# Fitting a nanobody to a glyoxalase

How can one binder suit a surface where greasy side chains lie among charges and hydrogen-bonding groups? Covering the greasy parts is usually favorable, but burying a polar group without a partner has a cost. This site on a glyoxalase from the DPANN group poses that problem to a nanobody. Every structure and binding outcome here comes from a computer model, and none was measured in an experiment.

Target sequence: MEKEMNSVVHFEIPFDDKKRASAFYEKVFGWQLQDIEEMDYVIARTGETDPKTFMLKKIGIINGGMYKRDEKSSPTPVLVIDVPDINSKLKEIQENGGEITKEKSTIGDMGYYAQAKDTEGNIIGIWETIKK

Starting nanobody: EVQLVESGGGLVQAGGSLGLSCSASGLPVKYADMGWYRQAPGKQREFVARIDWKDDILYADTVKGRFTISRDNAKNTVYLQMNSLKPEDTAVYYCSSVFLLNILYWGQGTLVTVSS

The predicted pose of the binder on its target:
């Protein structure tokens, strides 16, 4: 059985000042920033979507998020990798030299999220979509 | 789990009106792109209307001027008001949503039948 490739589907960028960071990405790169005030989180839209399908118009474009920096979160941007089973993947990460740095948590009813260090010390994000 | 539940379908005479509702749970309608689609028997599902996260609204040409999409964020609900209904509007109407990670959610649909 061929092992499934786990794709990068999202990114996370830490900020210290939400308005300053949002203004930077909007002015320099034309991103559309959507502030989710209740969560202190910003959705970063990096490409055009088809208004009839809600899907990104071009292959290879991903959207991301921006979150408030704290001592426990990554100090640098984080790639987020989509996996079919986050518990199994976190175990596999630990067995292959990685270290869990942010325990699995549930994000609304949409999915599970965790962070880990790879063998090089980089923080990566791990996402599992809750399916019906 | 994310669920979208449509209601308000039924039988109506041509020229009449119906209001559809889509109750969302597990995602915030306020921040999501929300849309209505429909599928008539033997046809592909087609776009009807959407309201995006910036409250920008788009309608299919075939329903423009007759249908109105709106949302009530406090109730986490999206509406489709359908006026001046025609037999050609007969279809199962589906609510859809995208919020994070380009995950597309669909409701189970509600049947609208417009008699001549």

Numbering runs sequentially along each chain, not by an antibody scheme. Mutations are always in the binder, and each variant is compared with the parent sequence, the best design up to that point.

## The target's loops

Binder N102, in CDR3, only grazes target M55, L56 and N63. How does predicted affinity change with N102D? It rises, and the mutation is kept. The aspartate rests against target N63 and hydrogen bonds to it, while binder L100 gains contact with target Y41. A carboxylate is a strong acceptor, which probably suits the amide of N63.

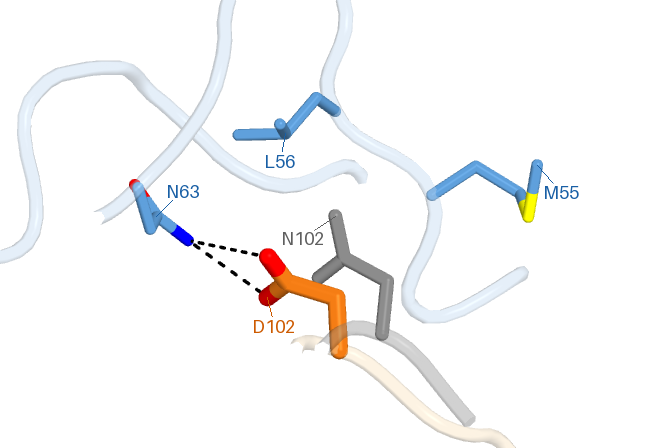
N102D beside target M55, L56 and N63, with the old side chain gray, the new one orange and target residues blue. The close-ups each come from a single predicted structure, whose polar contacts are dashed; the text goes by what most predictions agree on, which may be fewer bonds.

Binder R50, in CDR2, lies against target P51 and F54. Which way does predicted affinity move with R50T? Upward, so this variant becomes the parent sequence. Threonine hydrogen bonds to the backbone of target P51 and touches K52 and F54, and binder D52 now reaches F54 too. A short, neutral side chain may let this lysine-bearing loop settle closer.

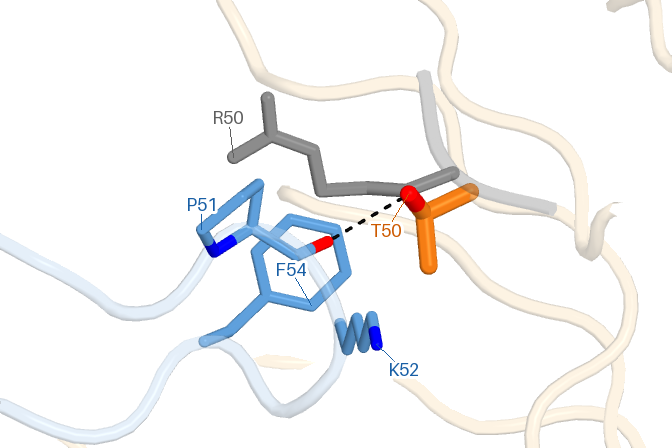
R50T with target P51, K52 and F54.

## The hydrophobic patch and the R45 strand

Binder L100, in CDR3, sits among target M39, Y41, I43 and M110. Is L100P predicted to bind more poorly than the parent sequence? Yes, and it is dropped. Proline retains only I43, and the binder also loses contacts with target I36, E38 and N63. Its short, rigid ring probably underfills the patch and alters the loop's shape.

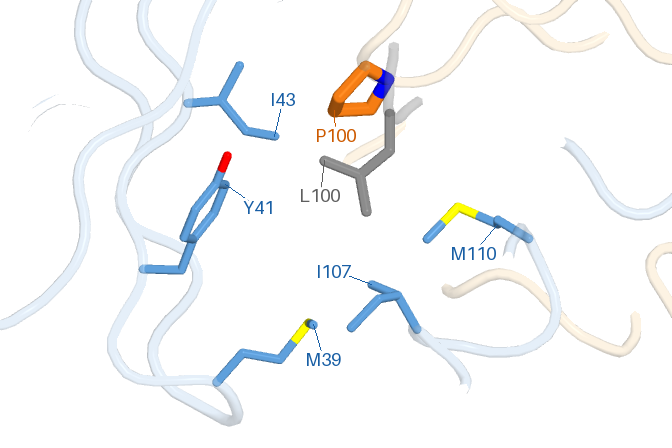
L100P with target M39, Y41, I43, I107 and M110.

Binder D33, in CDR1, forms a salt bridge with target R45 and touches F54. What happens to modelled binding with D33W? It weakens, so aspartate stays. Tryptophan meets target T49, P51 and F54, but the salt bridge goes, as do the contacts of binder T50 with target K52 and binder D52 with target F54. Either the lost charge or the added bulk could be responsible.

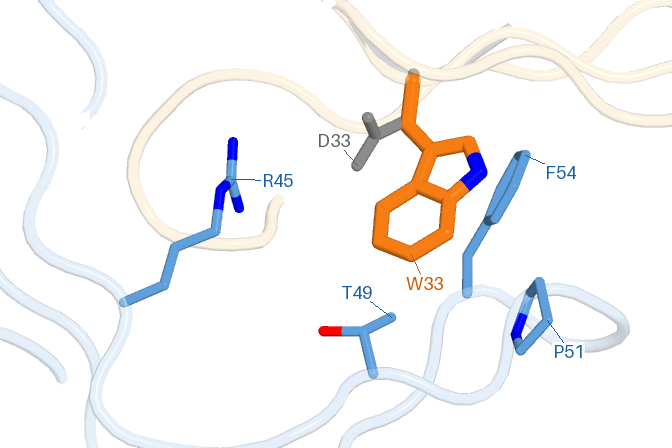
D33W with target R45, T49, P51 and F54.

Return to binder L100 and its partners, target M39, Y41, I43 and M110. Is L100Y expected to outperform the parent sequence? No, the two are about on par, and leucine stays. Tyrosine hydrogen bonds to target E12 and lies against Y41, I107, M110 and W127, but leaves M39 and I43. The gains and losses seem to cancel.

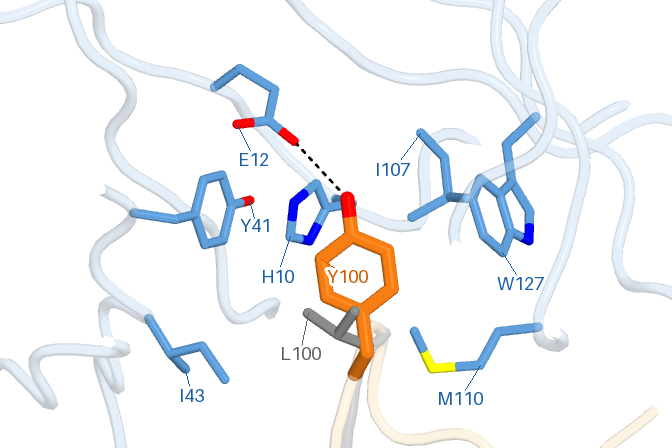
L100Y with target H10, E12, Y41, I43, I107, M110 and W127.

Binder W53, in CDR2, covers target Q32, Q34 and R45. What does W53Q do to predicted affinity? It lowers it, and tryptophan is retained. Glutamine still meets Q34 and R45 but loses Q32, and binder D33 no longer pairs with R45. Long polar side chains can pack well against a flat ring, which likely explains the preference.

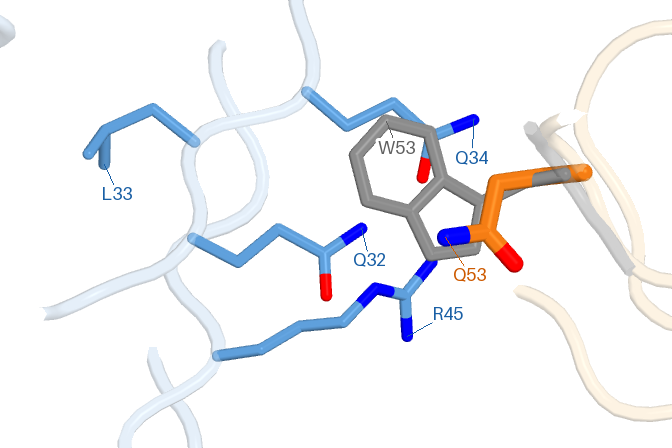
W53Q with target Q32, L33, Q34 and R45.

## Across the binding loops

In the binder's CDR3, F99 touches target I36, M39, I43 and M110, D102 bonds to target N63, and L104 has no steady partner. Where does predicted affinity go with F99L/D102E/L104F? It goes up, and all three mutations are carried forward. L99 keeps only target I43, E102 holds N63 while reaching L56, and F104 settles on target F54 and M55. The added nonpolar contact may outweigh what is lost, but no single mutation can take the credit.

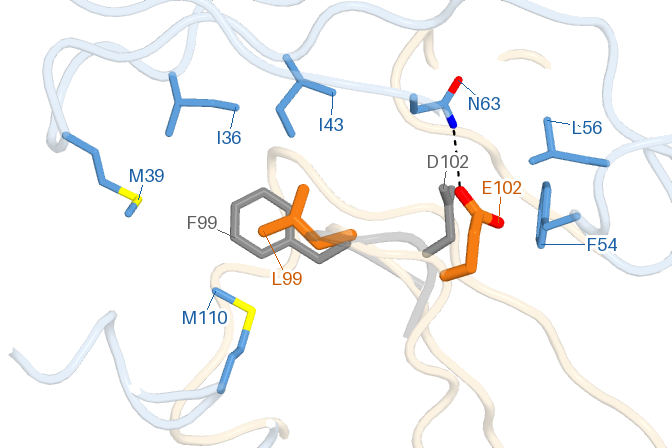
F99L and D102E with target I36, M39, I43, F54, L56, N63 and M110.

Binder M34 scarcely reaches target F54, binder L58 rests on target P51, and binder Y105 brushes target M110 and I130. Is M34W/L58R/Y105M a poorer binder in the model? Yes, far poorer, and it is set aside. W34 and R58 keep the same partners, M105 meets target K132, and binder E102 trades its bond to target N63 for one to the L56 backbone. These shifts hardly explain so large a drop. Position 34 usually points into a nanobody's core, where tryptophan might strain the fold.

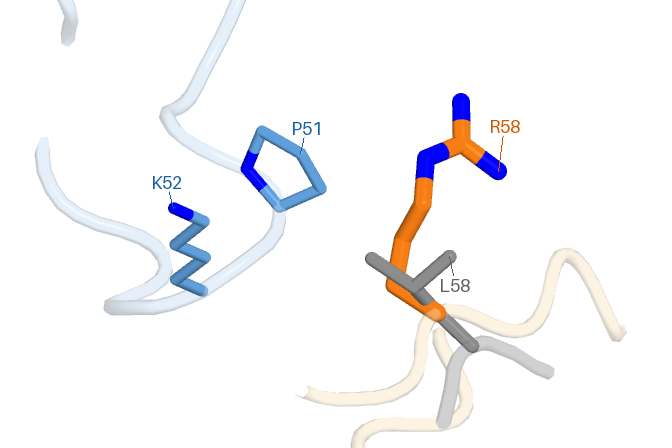
L58R with target P51 and K52.

Binder G26 is just within reach of target D109, binder D33 pairs with target R45 and touches F54, and binder F104 lies on target F54 and M55. What becomes of predicted binding with G26H/D33M/F104H? It gets much weaker, so the parent sequence stands. H26 gains a hydrogen bond to target D109, but M33 loses R45 and H104 loses M55. CDR2 also sheds contacts, as it did with D33W, so bulk at position 33 is one suspect.

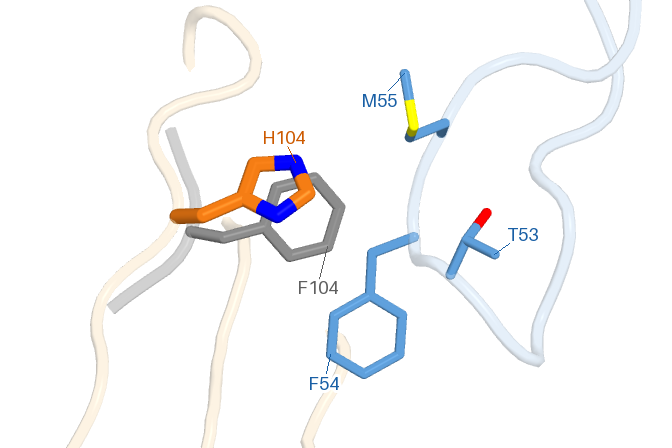
F104H with target T53, F54 and M55.

Binder K54 skims target Q32, binder L100 now touches target I43 and M110, and binder E102 engages target L56 and N63. Does the model put K54Y/L100Q/E102F ahead of the parent sequence? No, it falls far behind and is dropped. No reliable bound arrangement emerges, so the new contacts are unknown. A polar group on the greasy patch and a ring that cannot hydrogen bond are both plausible costs.

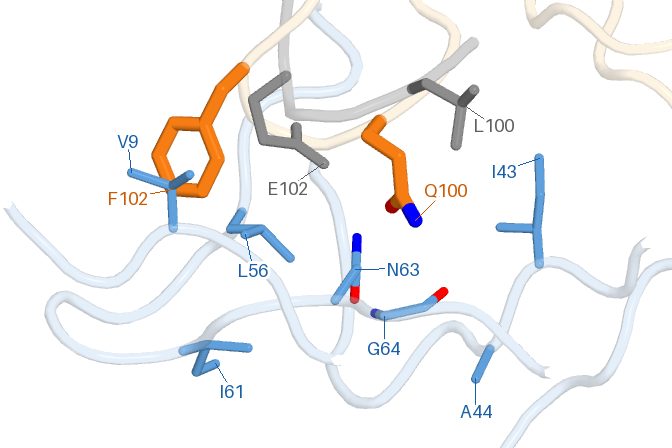
L100Q and E102F, laid onto the earlier design's pose, with target V9, I43, A44, L56, I61, N63 and G64.

Binder T50 holds target P51, K52 and F54, binder L101 nestles against target V9, H10 and W127, and binder E102 meets target L56 and N63. How does predicted affinity respond to T50R/L101K/E102D? It falls sharply, and none of these is kept. Again the model cannot place the binder with confidence. R50 and D102 occurred together in an earlier parent sequence, so suspicion falls on lysine, which brings a charge to a largely nonpolar spot.

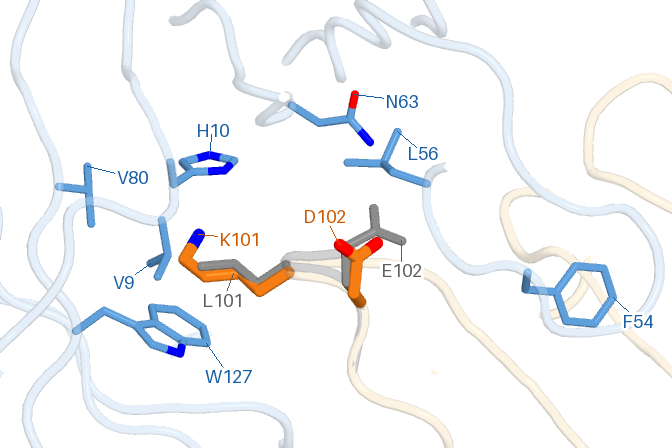
L101K and E102D with target V9, H10, F54, L56, N63, V80 and W127.

Binder D52 touches target F54, binder L58 target P51, and binder L100 target I43 and M110. In which direction does D52Y/L58P/L100E move computed affinity? Steeply downward, so the parent sequence remains. Y52 bonds to the target's T49 backbone and P58 stays on P51. E100 bonds to target H10 and Y41 but leaves M110, and binder E102 loses its bond to target N63. The new hydrogen bonds may not repay burying a charge, though the other mutations could also contribute.

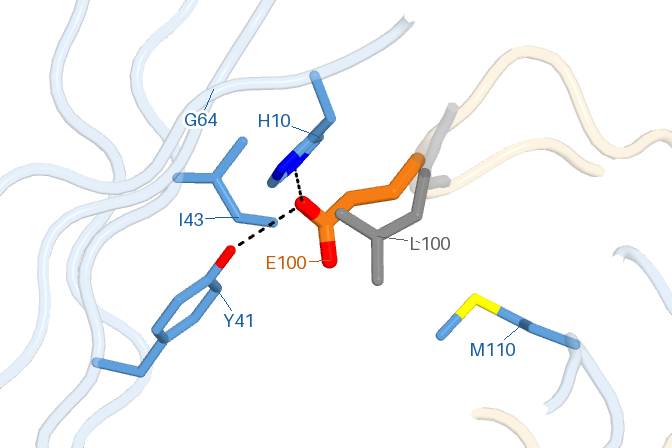
L100E with target H10, Y41, I43, G64 and M110.

## Around target N63 and F54

Binder E102 leans on target L56 and hydrogen bonds to N63. Is E102Y predicted to be the poorer binder? Yes, so glutamate stays. Tyrosine keeps L56 but loses the bond to N63, and a new salt bridge from binder K30 to target E37 does not compensate. This supports the idea that N63 favors a carboxylate partner.

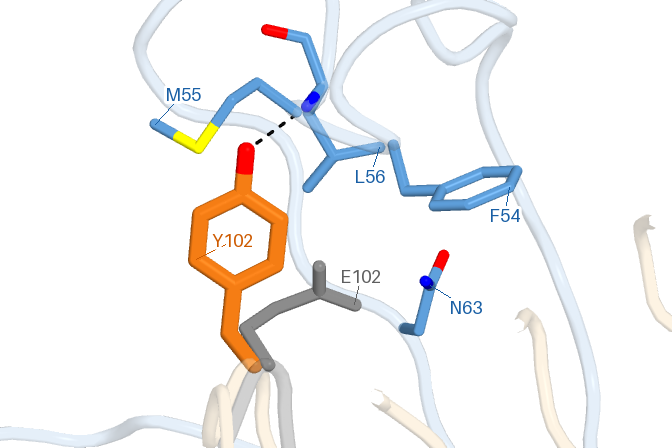
E102Y with target F54, M55, L56 and N63.

Binder L100 contacts target I43 and M110, binder E102 target L56 and N63, and binder F104 target F54 and M55. What happens to expected binding with L100F/E102D/F104L? It weakens, and the variant is discarded. F100 adds target Y41, but D102 now touches only M55 and L104 has no lasting contact. Since tyrosine was tolerated at 100, the other two mutations seem the likelier causes.

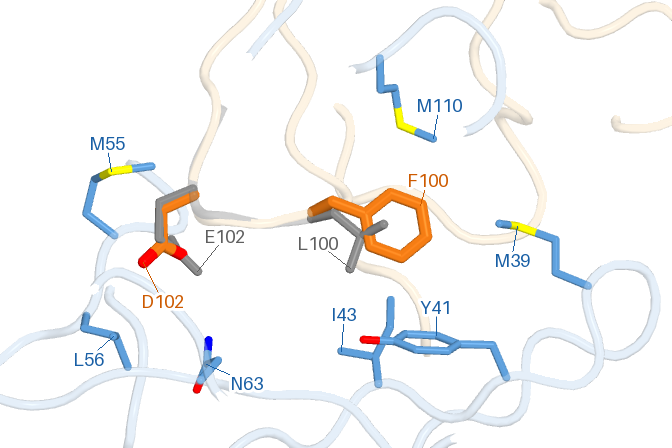
L100F and E102D with target M39, Y41, I43, M55, L56, N63 and M110.

Consider again binder D33, paired with target R45 beside F54. Does D33F outperform the parent sequence in the prediction? No, it underperforms by a wide margin and is dropped. Phenylalanine touches target R45, T49 and F54 without a salt bridge. Binder T50 and D52 lose the same contacts as with tryptophan or methionine here, which suggests crowding.

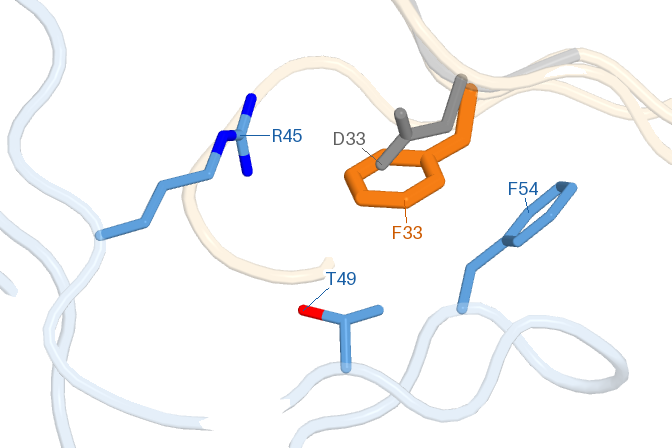
D33F with target R45, T49 and F54.

Binder T50 grips the target's P51 loop, binder E102 bonds to target N63, and binder F104 covers target F54 and M55. How does T50R/E102N/F104L, which restores the starting residues, change predicted affinity? It drops a long way, so the parent sequence is unchanged. R50 lacks the backbone bond to target P51, N102 misses N63, and L104 keeps only F54. These losses probably add up.

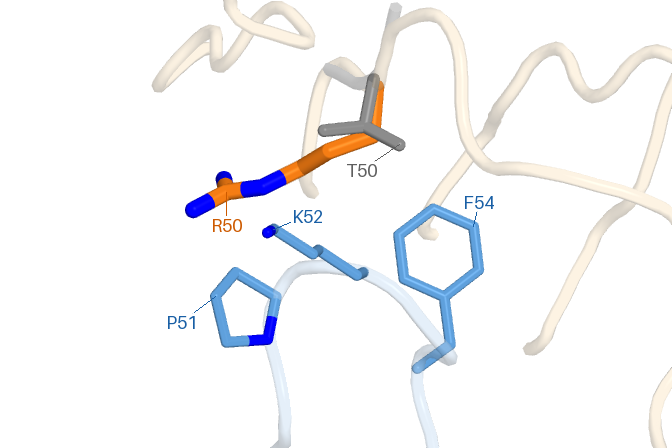
T50R with target P51, K52 and F54.

Binder D33 still pairs with target R45 and touches F54. Which way does D33N move predicted affinity? It stays roughly put, and aspartate is retained. Asparagine keeps F54 and gives up the salt bridge at no clear cost. The larger replacements therefore probably suffered more from their size or greasiness than from the missing charge.

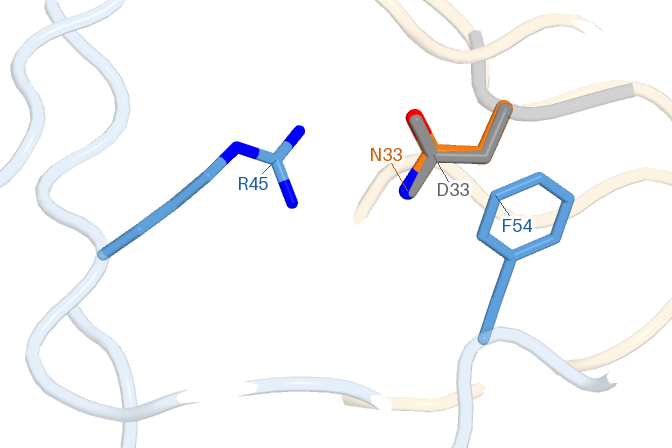
D33N with target R45 and F54.

## What this target wants

The best design carries R50T/F99L/D102E/L104F relative to the start. It is predicted to bind far better, with a confidently modelled interface.

Final nanobody: EVQLVESGGGLVQAGGSLGLSCSASGLPVKYADMGWYRQAPGKQREFVATIDWKDDILYADTVKGRFTISRDNAKNTVYLQMNSLKPEDTAVYYCSSVLLLEIFYWGQGTLVTVSS

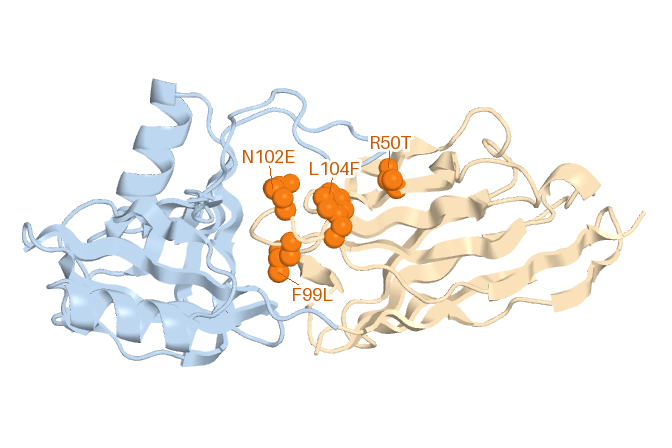
The final complex, with the target pale blue, the binder pale orange and side chains that differ from the start as orange spheres.

The predictions favor a largely hydrophobic CDR3. Leucines at binder positions 99 to 101 cover target I43, M110, V9, H10 and W127, and tyrosine is tolerated at 100. Position 102 does best with a carboxylate that reaches target N63. Phenylalanine at 104 appears useful against target F54 and M55, although it was never tested alone.

Elsewhere, the predictions favor threonine at binder position 50 against the target's P51 loop, tryptophan at 53 over target Q32, Q34 and R45, and a small polar residue at 33, charged or not. They argue against bulk at 33, arginine at 50, proline at 100 and an aromatic ring at 102. Less certainly, since those mutations came in combinations, they also discourage glutamine or glutamate at 100 and lysine at 101.